The target was a bacterial plasmid stabilization protein.

Target sequence: MTYRVQITRAAAKTIQALDKPIRRRVLTAIEGLATNPRPHGCVKLTGHDAWRIRVGDYRIVYEIHDAVLLIIVIDAGHRREIYRD

Starting nanobody, numbered sequentially along the chain: QVQLQESGGGLVQAGGSLRLSCAASGRDANIVDTGWYRQAPGKEREFVATINILGGTLYADSVKGRFTISRDNAKNTVYLQMNSLKPEDTAVYYCAADRYVQITYPDDEEYYAYWGQGTQVTVSS

A model of the two together, with the target as the first chain:
């Protein structure tokens, strides 16, 4: 029912660099994935096994591992600077 | 590789204070999640406190109000300020670290990849 949520070092460093108001909003959205892994507005990324949600001008890219109830946030960048992995 | 080095342990009287340090070094020394665990003789290792680079903290109930965890990002060092020490705080204190920020269950030691050698804290009655 509740997913474990963790953030990669790369995504965490990007989130750490955000201004405090947007950083708080991003972390709140990430925390919400634990009970709602596919919230309204989420998009599955074509060609990738990953999902994306939007928080302001930023995109949060994450993986959902349903079999083990795990969510891994892998990227947190400005919409035009989201990186492929 | 990440290497963790604890320091600041020692002998102190009950009611006293100590400050433990955990310094991280190595290729990925920019650690994002750091915790303190302790193990008294004959007991299971137990969670003490954790802090991540995003400002999240968690404390075991037994140390709340007495211990404070903090982070110096510039030095890749995490501190544990231990006040109002009791004989039951006597243990080997280990720092643990990971490259993932644990949003849920940050007190689960199973998710920490790197561990220090430990530093002894002895609180005399």
């Amino acid at each position: 029912m509740t997913y474990r949520v963790q953030i990669t070092r790369a995504a965490a460093k990007t989130i750490q660099a955000l201004d405090k108001p947007i950083r708080r909003r991003v972390l709140t959205a990430i925390e919400g994935l634990a009970t709602n892994p596919r919230p309204h507005g989420c998009v599955k990324l074509t060609g990738h096994d990953a999902w994306r949600i939007r928080v302001g001008d930023y995109r949060i890219v994450y993986e959902i591992h349903d079999a083990v109830l795990l969510i891994i946030v892998i990227d947190a960048g400005h919409r035009r600077e989201i990186y492929r992995d | 590789q990440v290497q963790l080095q604890e320091s600041g342990g020692g002998l102190v009287q009950a009611g006293g204070s100590l400050r433990l340090s955990c310094a991280a070094s190595g290729r990925d020394a920019n650690i994002v999640d750091t915790g303190w665990y302790r193990q008294a003789p004959g007991k299971e290792r137990e969670f003490v406190a954790t802090i991540n680079i995003l400002g999240g903290t968690l404390y075991a109930d037994s140390v709340k109000g007495r211990f404070t965890i903090s982070r110096d990002n510039a030095k890749n060092t995490v501190y544990l300020q231990m006040n109002s020490l009791k004989p039951e705080d006597t243990a080997v204190y280990y720092c643990a670290a990971d490259r993932y920020v644990q949003i849920t269950y940050p007190d689960d030691e199973e998710y920490y990849a790197y561990w220090g050698q430990g530093t002894q804290v002895t609180v005399s009655s």

All structures and binding effects here were computed rather than measured, so each should be read as a prediction.

In trial 1, predicted affinity for the target after T104V was greatly reduced. T104, in the binder's CDR3, had paired its backbone with that of target V5 and made a further hydrogen bond to the V5 backbone through its side chain. The variant could not be placed reliably on the target. Valine is about the size of threonine but has no hydroxyl, which pointed to that side-chain bond as the important loss.

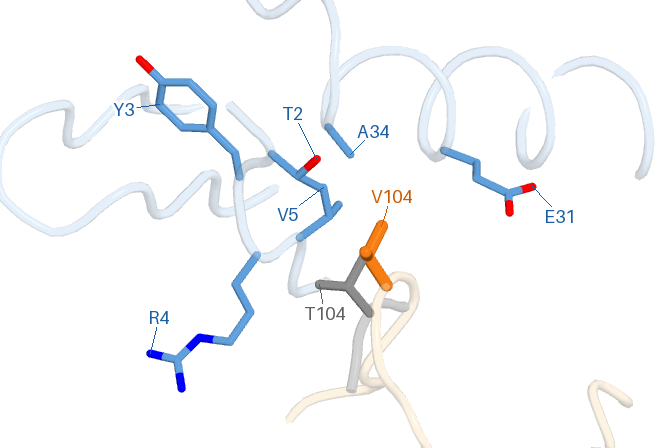
T104V near target R4, V5 and E31, with the old side chain in gray, the new one in orange and target residues in blue. These views use one predicted model apiece and draw its polar contacts as dashes; the discussion ignores those that don't recur across predictions.

Introducing I53A and R99E in trial 2 lowered the binder's predicted affinity. In CDR2, A53 kept the backbone hydrogen bond with target Q16 but lost the isoleucine's packing against A12 and Q16. In CDR3, R99 had only grazed the target, whereas E99 formed a salt bridge with target R9. The lost packing may have outweighed the new charge pair, although neither mutation was tested alone.

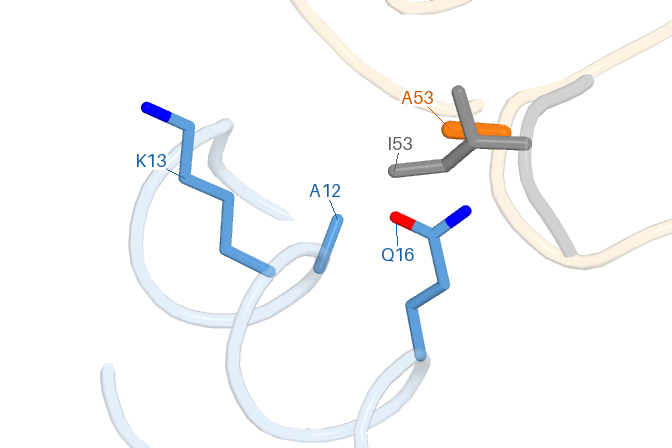
I53A beside target A12, K13 and Q16.

For the Y100P and Y111R variant in trial 3, the modelled strength of binding shrank sharply. Binder Y100 had rested against target Q6 and T8, and binder Y111 against target R4. No dependable complex emerged without these CDR3 tyrosines. Proline may have distorted the loop, and an arginine at 111 may have been repelled by target R4.

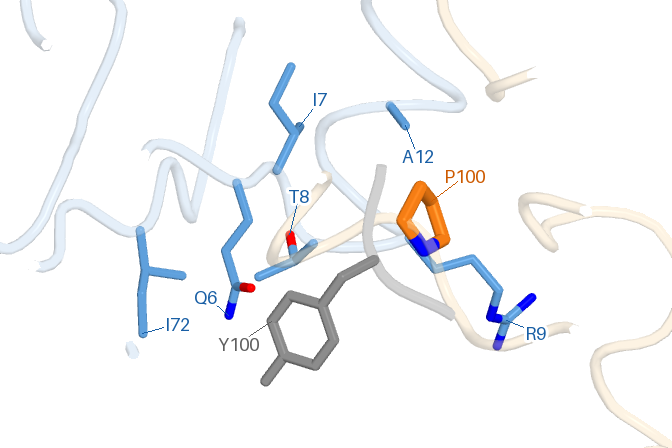
Y100P overlaid on the baseline pose, near target Q6, T8 and I72.

In trial 4, computed affinity after I103T fell steeply. Binder I103 had paired backbones with target V5 while its side chain lay against V5, I7 and E31. Threonine could in principle make the same backbone bond, yet the variant had no well-defined binding position. A smaller, more polar side chain probably suited this largely hydrophobic patch poorly.

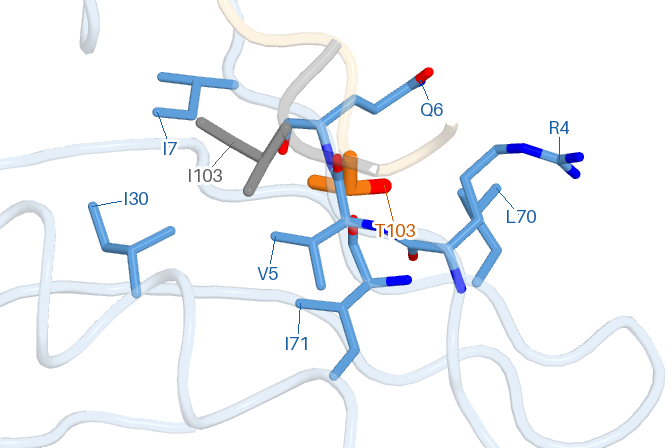
I103T overlaid on the baseline pose, near target V5, I7 and I30.

Trial 5 introduced V32N, Y100V and Y105E, which greatly lowered predicted affinity. In the baseline, V32 of CDR1 had touched target R9, binder Y100 had covered target Q6 and T8, and binder Y105 had leaned on target R4. All three replacements offered less nonpolar surface, a plausible cause, but the model was too uncertain to show which mattered.

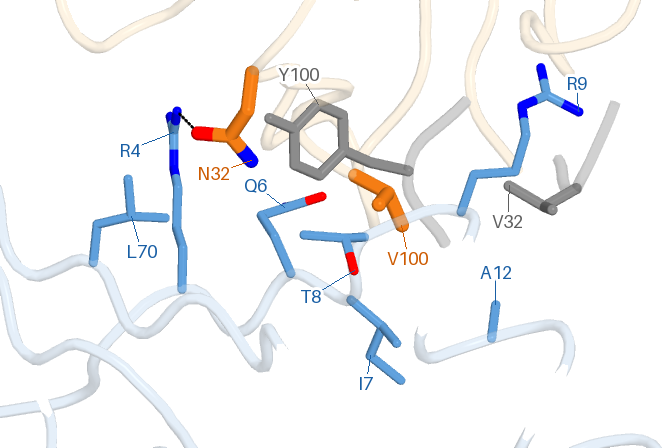
Y100V and V32N with target Q6, T8 and R9.

For trial 6's variant, carrying N52D, I103L and Y105G, expected binding strength dropped a long way. N52 in CDR2 had made no lasting contact, while I103 and Y105 had both packed against the target strand containing R4 and V5. No convincing bound arrangement remained. Leucine's different branching and the loss of the tyrosine ring were both possible reasons.

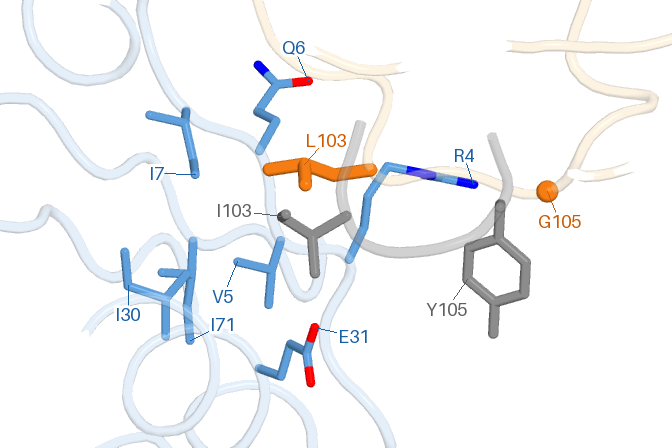
I103L and Y105G overlaid on the baseline pose, near target R4, V5 and I7.

In trial 7, predicted affinity after N30D, V101H and Y105D was much reduced. Binder N30 had only brushed target R9 and K13, binder V101 had paired backbones with target I7, and binder Y105 had lain against target R4. The variant's placement was unreliable. Histidine may have crowded the paired backbones, or aspartate may have been a poor substitute for the ring at 105. The starting design remained the baseline.

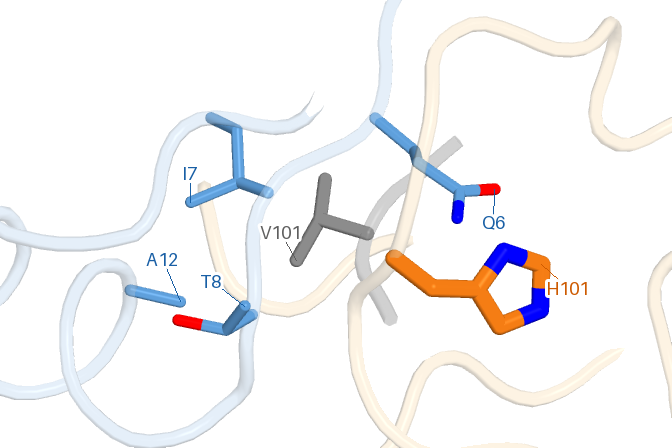
V101H overlaid on the baseline pose, near target Q6, I7, T8 and A12.

Introducing D28R, R99D and I103F in trial 8 greatly raised predicted affinity, and this variant became the baseline. F103 kept the isoleucine's contacts and also reached L27 and I30 on a target helix, suggesting that the ring filled the hydrophobic patch more completely. D99 gained a salt bridge with target R9. Binder position 28 lost its own bridge to R9, and the new arginine packed against that residue despite their like charges. Elsewhere, binder N30 gained a backbone hydrogen bond with target R9, and binder I53 came into contact with target K13. The gain could not be assigned to any one mutation.

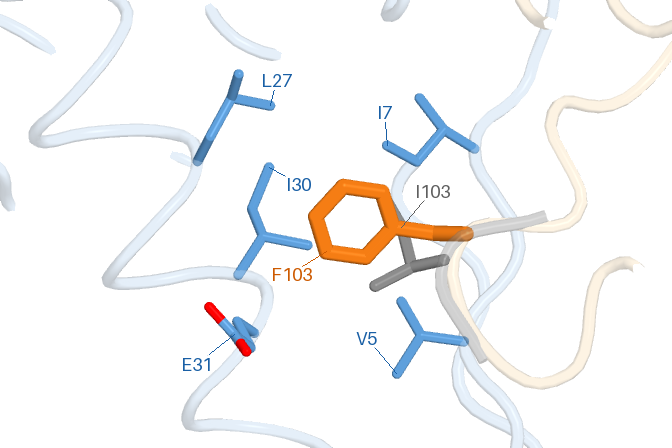
I103F among target V5, I7, L27, I30 and E31.

For the Y105E, D108N and Y111K variant in trial 9, modelled binding strength shrank relative to the new baseline. All three CDR3 positions had engaged target R4. E105 still touched it but lost a backbone hydrogen bond, N108 gave up the salt bridge, and K111 put a positive charge where a ring had packed. Binder T104 also lost its backbone bond with R4. The target arginine appeared to prefer the original two rings and carboxylate.

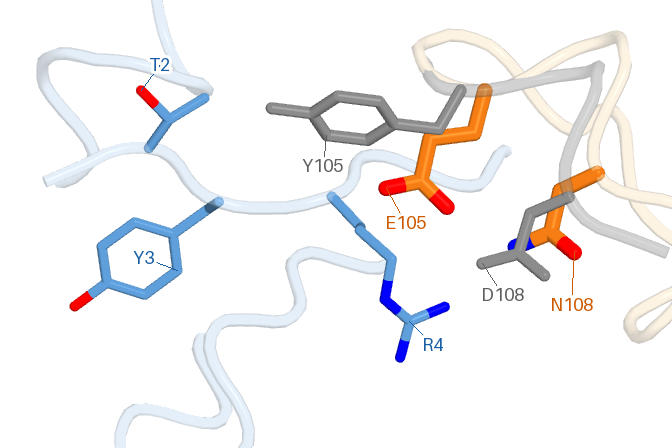
Y105E and D108N beside target T2, Y3 and R4.

In trial 10, computed affinity after Y105F, D108L and Y111Q was sharply reduced. The same three partners of target R4 were replaced, and this time no credible complex formed. Keeping a ring at 105 was not enough, perhaps because leucine could not make the salt bridge and glutamine lacked the broad face of Y111.

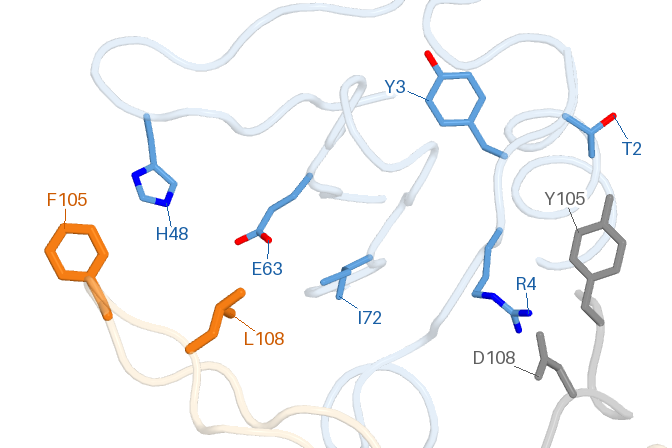
D108L and Y105F overlaid on the baseline pose, near target T2, R4 and I72.

Trial 11 introduced A29G and D33Q into CDR1 and raised predicted affinity, so both were carried forward. A29 had made no persistent contact, but G29 formed a backbone hydrogen bond with target R9. Binder N30 traded its own backbone bond with R9 for packing, and binder R28 no longer sat against that like charge. Glycine's flexibility may have let the loop settle more comfortably. Position 33 had no stable contact before or after, and its contribution was unknown.

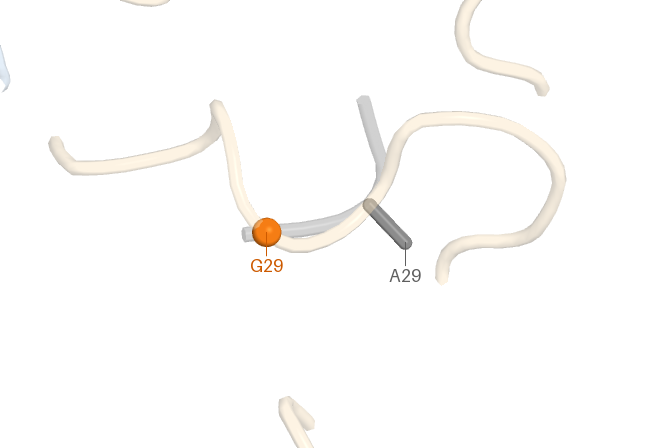
A29G in the binder, with no target residue close enough to be drawn.

For the I53H, V101Y and T104E variant in trial 12, expected binding strength fell far below the baseline. Binder I53 had lain along target A12, K13 and Q16, while binder V101 and T104 had hydrogen-bonded to the target strand at I7 and at R4 and V5, respectively. The variant found no clear position. All three larger side chains may have been hard to fit, and glutamate, like valine earlier, lacked the hydroxyl of T104.

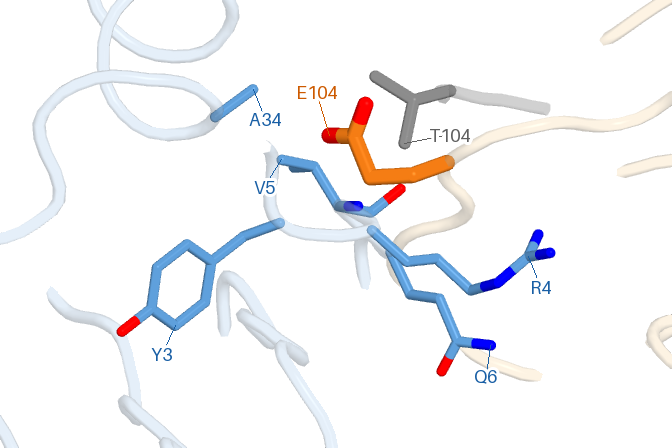
T104E overlaid on the baseline pose, near target R4, V5 and Q6.

In trial 13, predicted affinity after V32Y, Y100D and T104V was greatly reduced. Binder V32 had contacted target R9, binder Y100 had spanned target Q6, T8 and I72, and binder T104 had bonded to target R4 and V5. The new contacts could not be determined with confidence. T104V alone had been very damaging in the starting design and may have sufficed here, leaving the effects of the other two mutations unresolved.

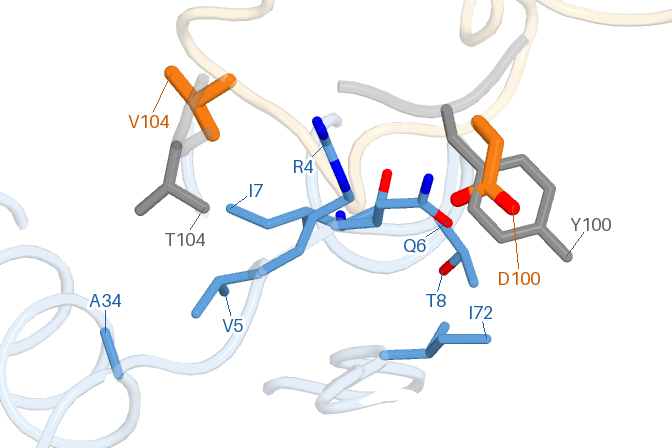
T104V and Y100D overlaid on the baseline pose, near target V5, Q6, T8 and I72.

Introducing V32L and F103L in trial 14 lowered modelled affinity by a wide margin. L32 still packed against target R9. L103 retained the backbone pairing and its contacts with target V5, I30 and E31, but no longer reached I7 or L27. Packing was also lost between binder N30 and target R9, and between binder I53 and target A12. This fitted the idea that the patch favored a large ring at 103, although V32L may have shared responsibility.

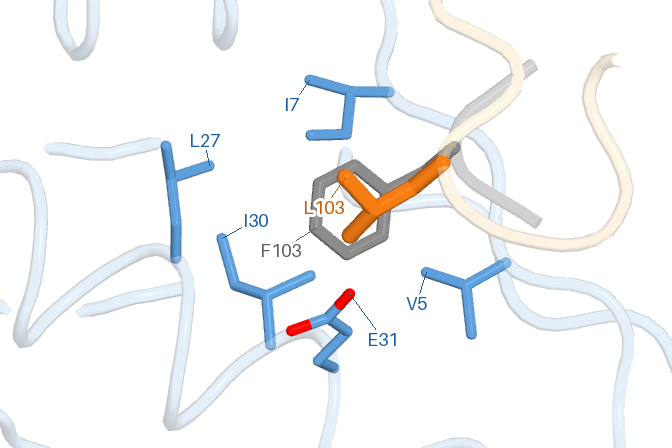
F103L among target V5, I7, L27, I30 and E31.

For the R28D variant in trial 15, the predicted strength of binding grew, and this return to the starting residue was kept. Neither arginine nor aspartate held a stable target contact in this background, so the contacts did not explain the gain. A longer-range preference for negative charge near target R9 and K13 was one possibility. The result also suggested that trial 8 had improved despite D28R.

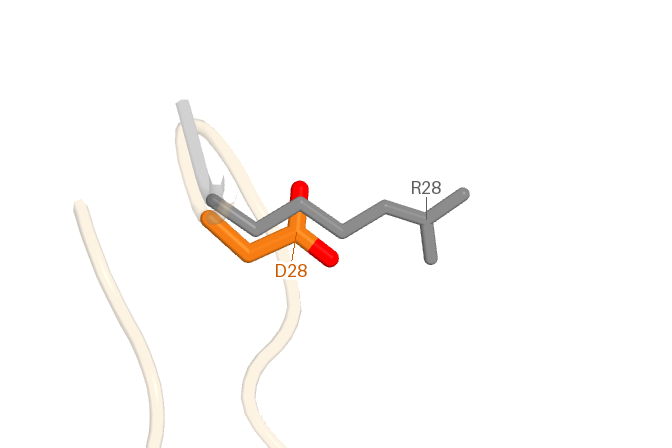
R28D in the binder, with no target residue close enough to be drawn.

In trial 16, computed affinity after L54Y dropped steeply, and the baseline stood. L54 in CDR2 had fitted against A12, I15 and Q16 on a target helix, whereas the tyrosine variant gave no trustworthy complex. The longer, more rigid side chain was probably too bulky for that space.

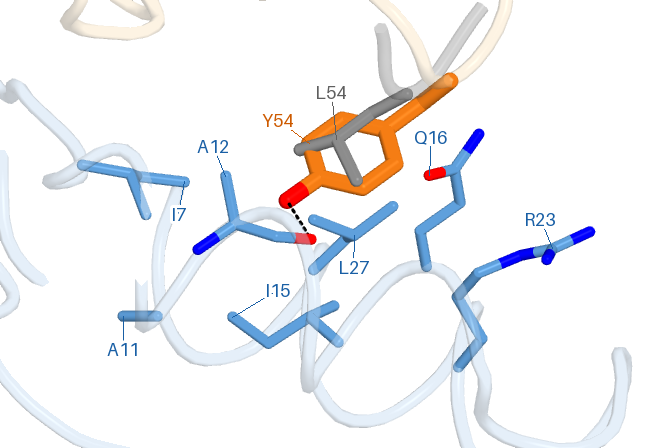
L54Y near target A12, I15, Q16 and L27.

The best design was the trial 15 variant, which differed from the start by A29G, D33Q, R99D and I103F. It was predicted to bind far more strongly than the start, and its interface was modelled with confidence.

Final sequence: QVQLQESGGGLVQAGGSLRLSCAASGRDGNIVQTGWYRQAPGKEREFVATINILGGTLYADSVKGRFTISRDNAKNTVYLQMNSLKPEDTAVYYCAADDYVQFTYPDDEEYYAYWGQGTQVTVSS

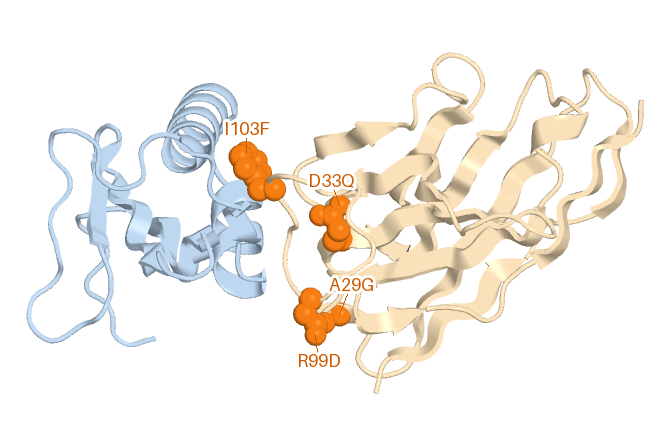
The whole final complex, with the target in pale blue, the binder in pale orange and the side chains that differ from the start as orange spheres.

Overall, the predictions favored a CDR3 that ran along the target strand from R4 to I7, pairing backbones through binder V101, F103 and T104, with binder Q102 hydrogen-bonding to target Q6. Position 104 appeared to need threonine's hydroxyl. Position 103 did best with a large hydrophobic ring reaching target I7, L27 and I30, though phenylalanine was never tested alone. On either side, binder Y100 covered target Q6, T8 and I72, and the aromatic Y105 and Y111 joined the acidic D108 around target R4.

Outside CDR3, the models favored aliphatic side chains at binder 53 and 54, against target A12, I15 and Q16. In CDR1 they favored aspartate over arginine at 28, with N30 and V32 against target R9 and probably glycine at 29, whose backbone bond was with target K13 in the final model. An acidic residue at binder 99 could pair with target R9, but that bridge was not among the final contacts. The clearest things to avoid were removing the hydroxyl at 104, a small polar residue at 103 and a bulky ring at 54. Combined mutations also argued against stripping away the CDR3 tyrosines or the salt bridge to target R4.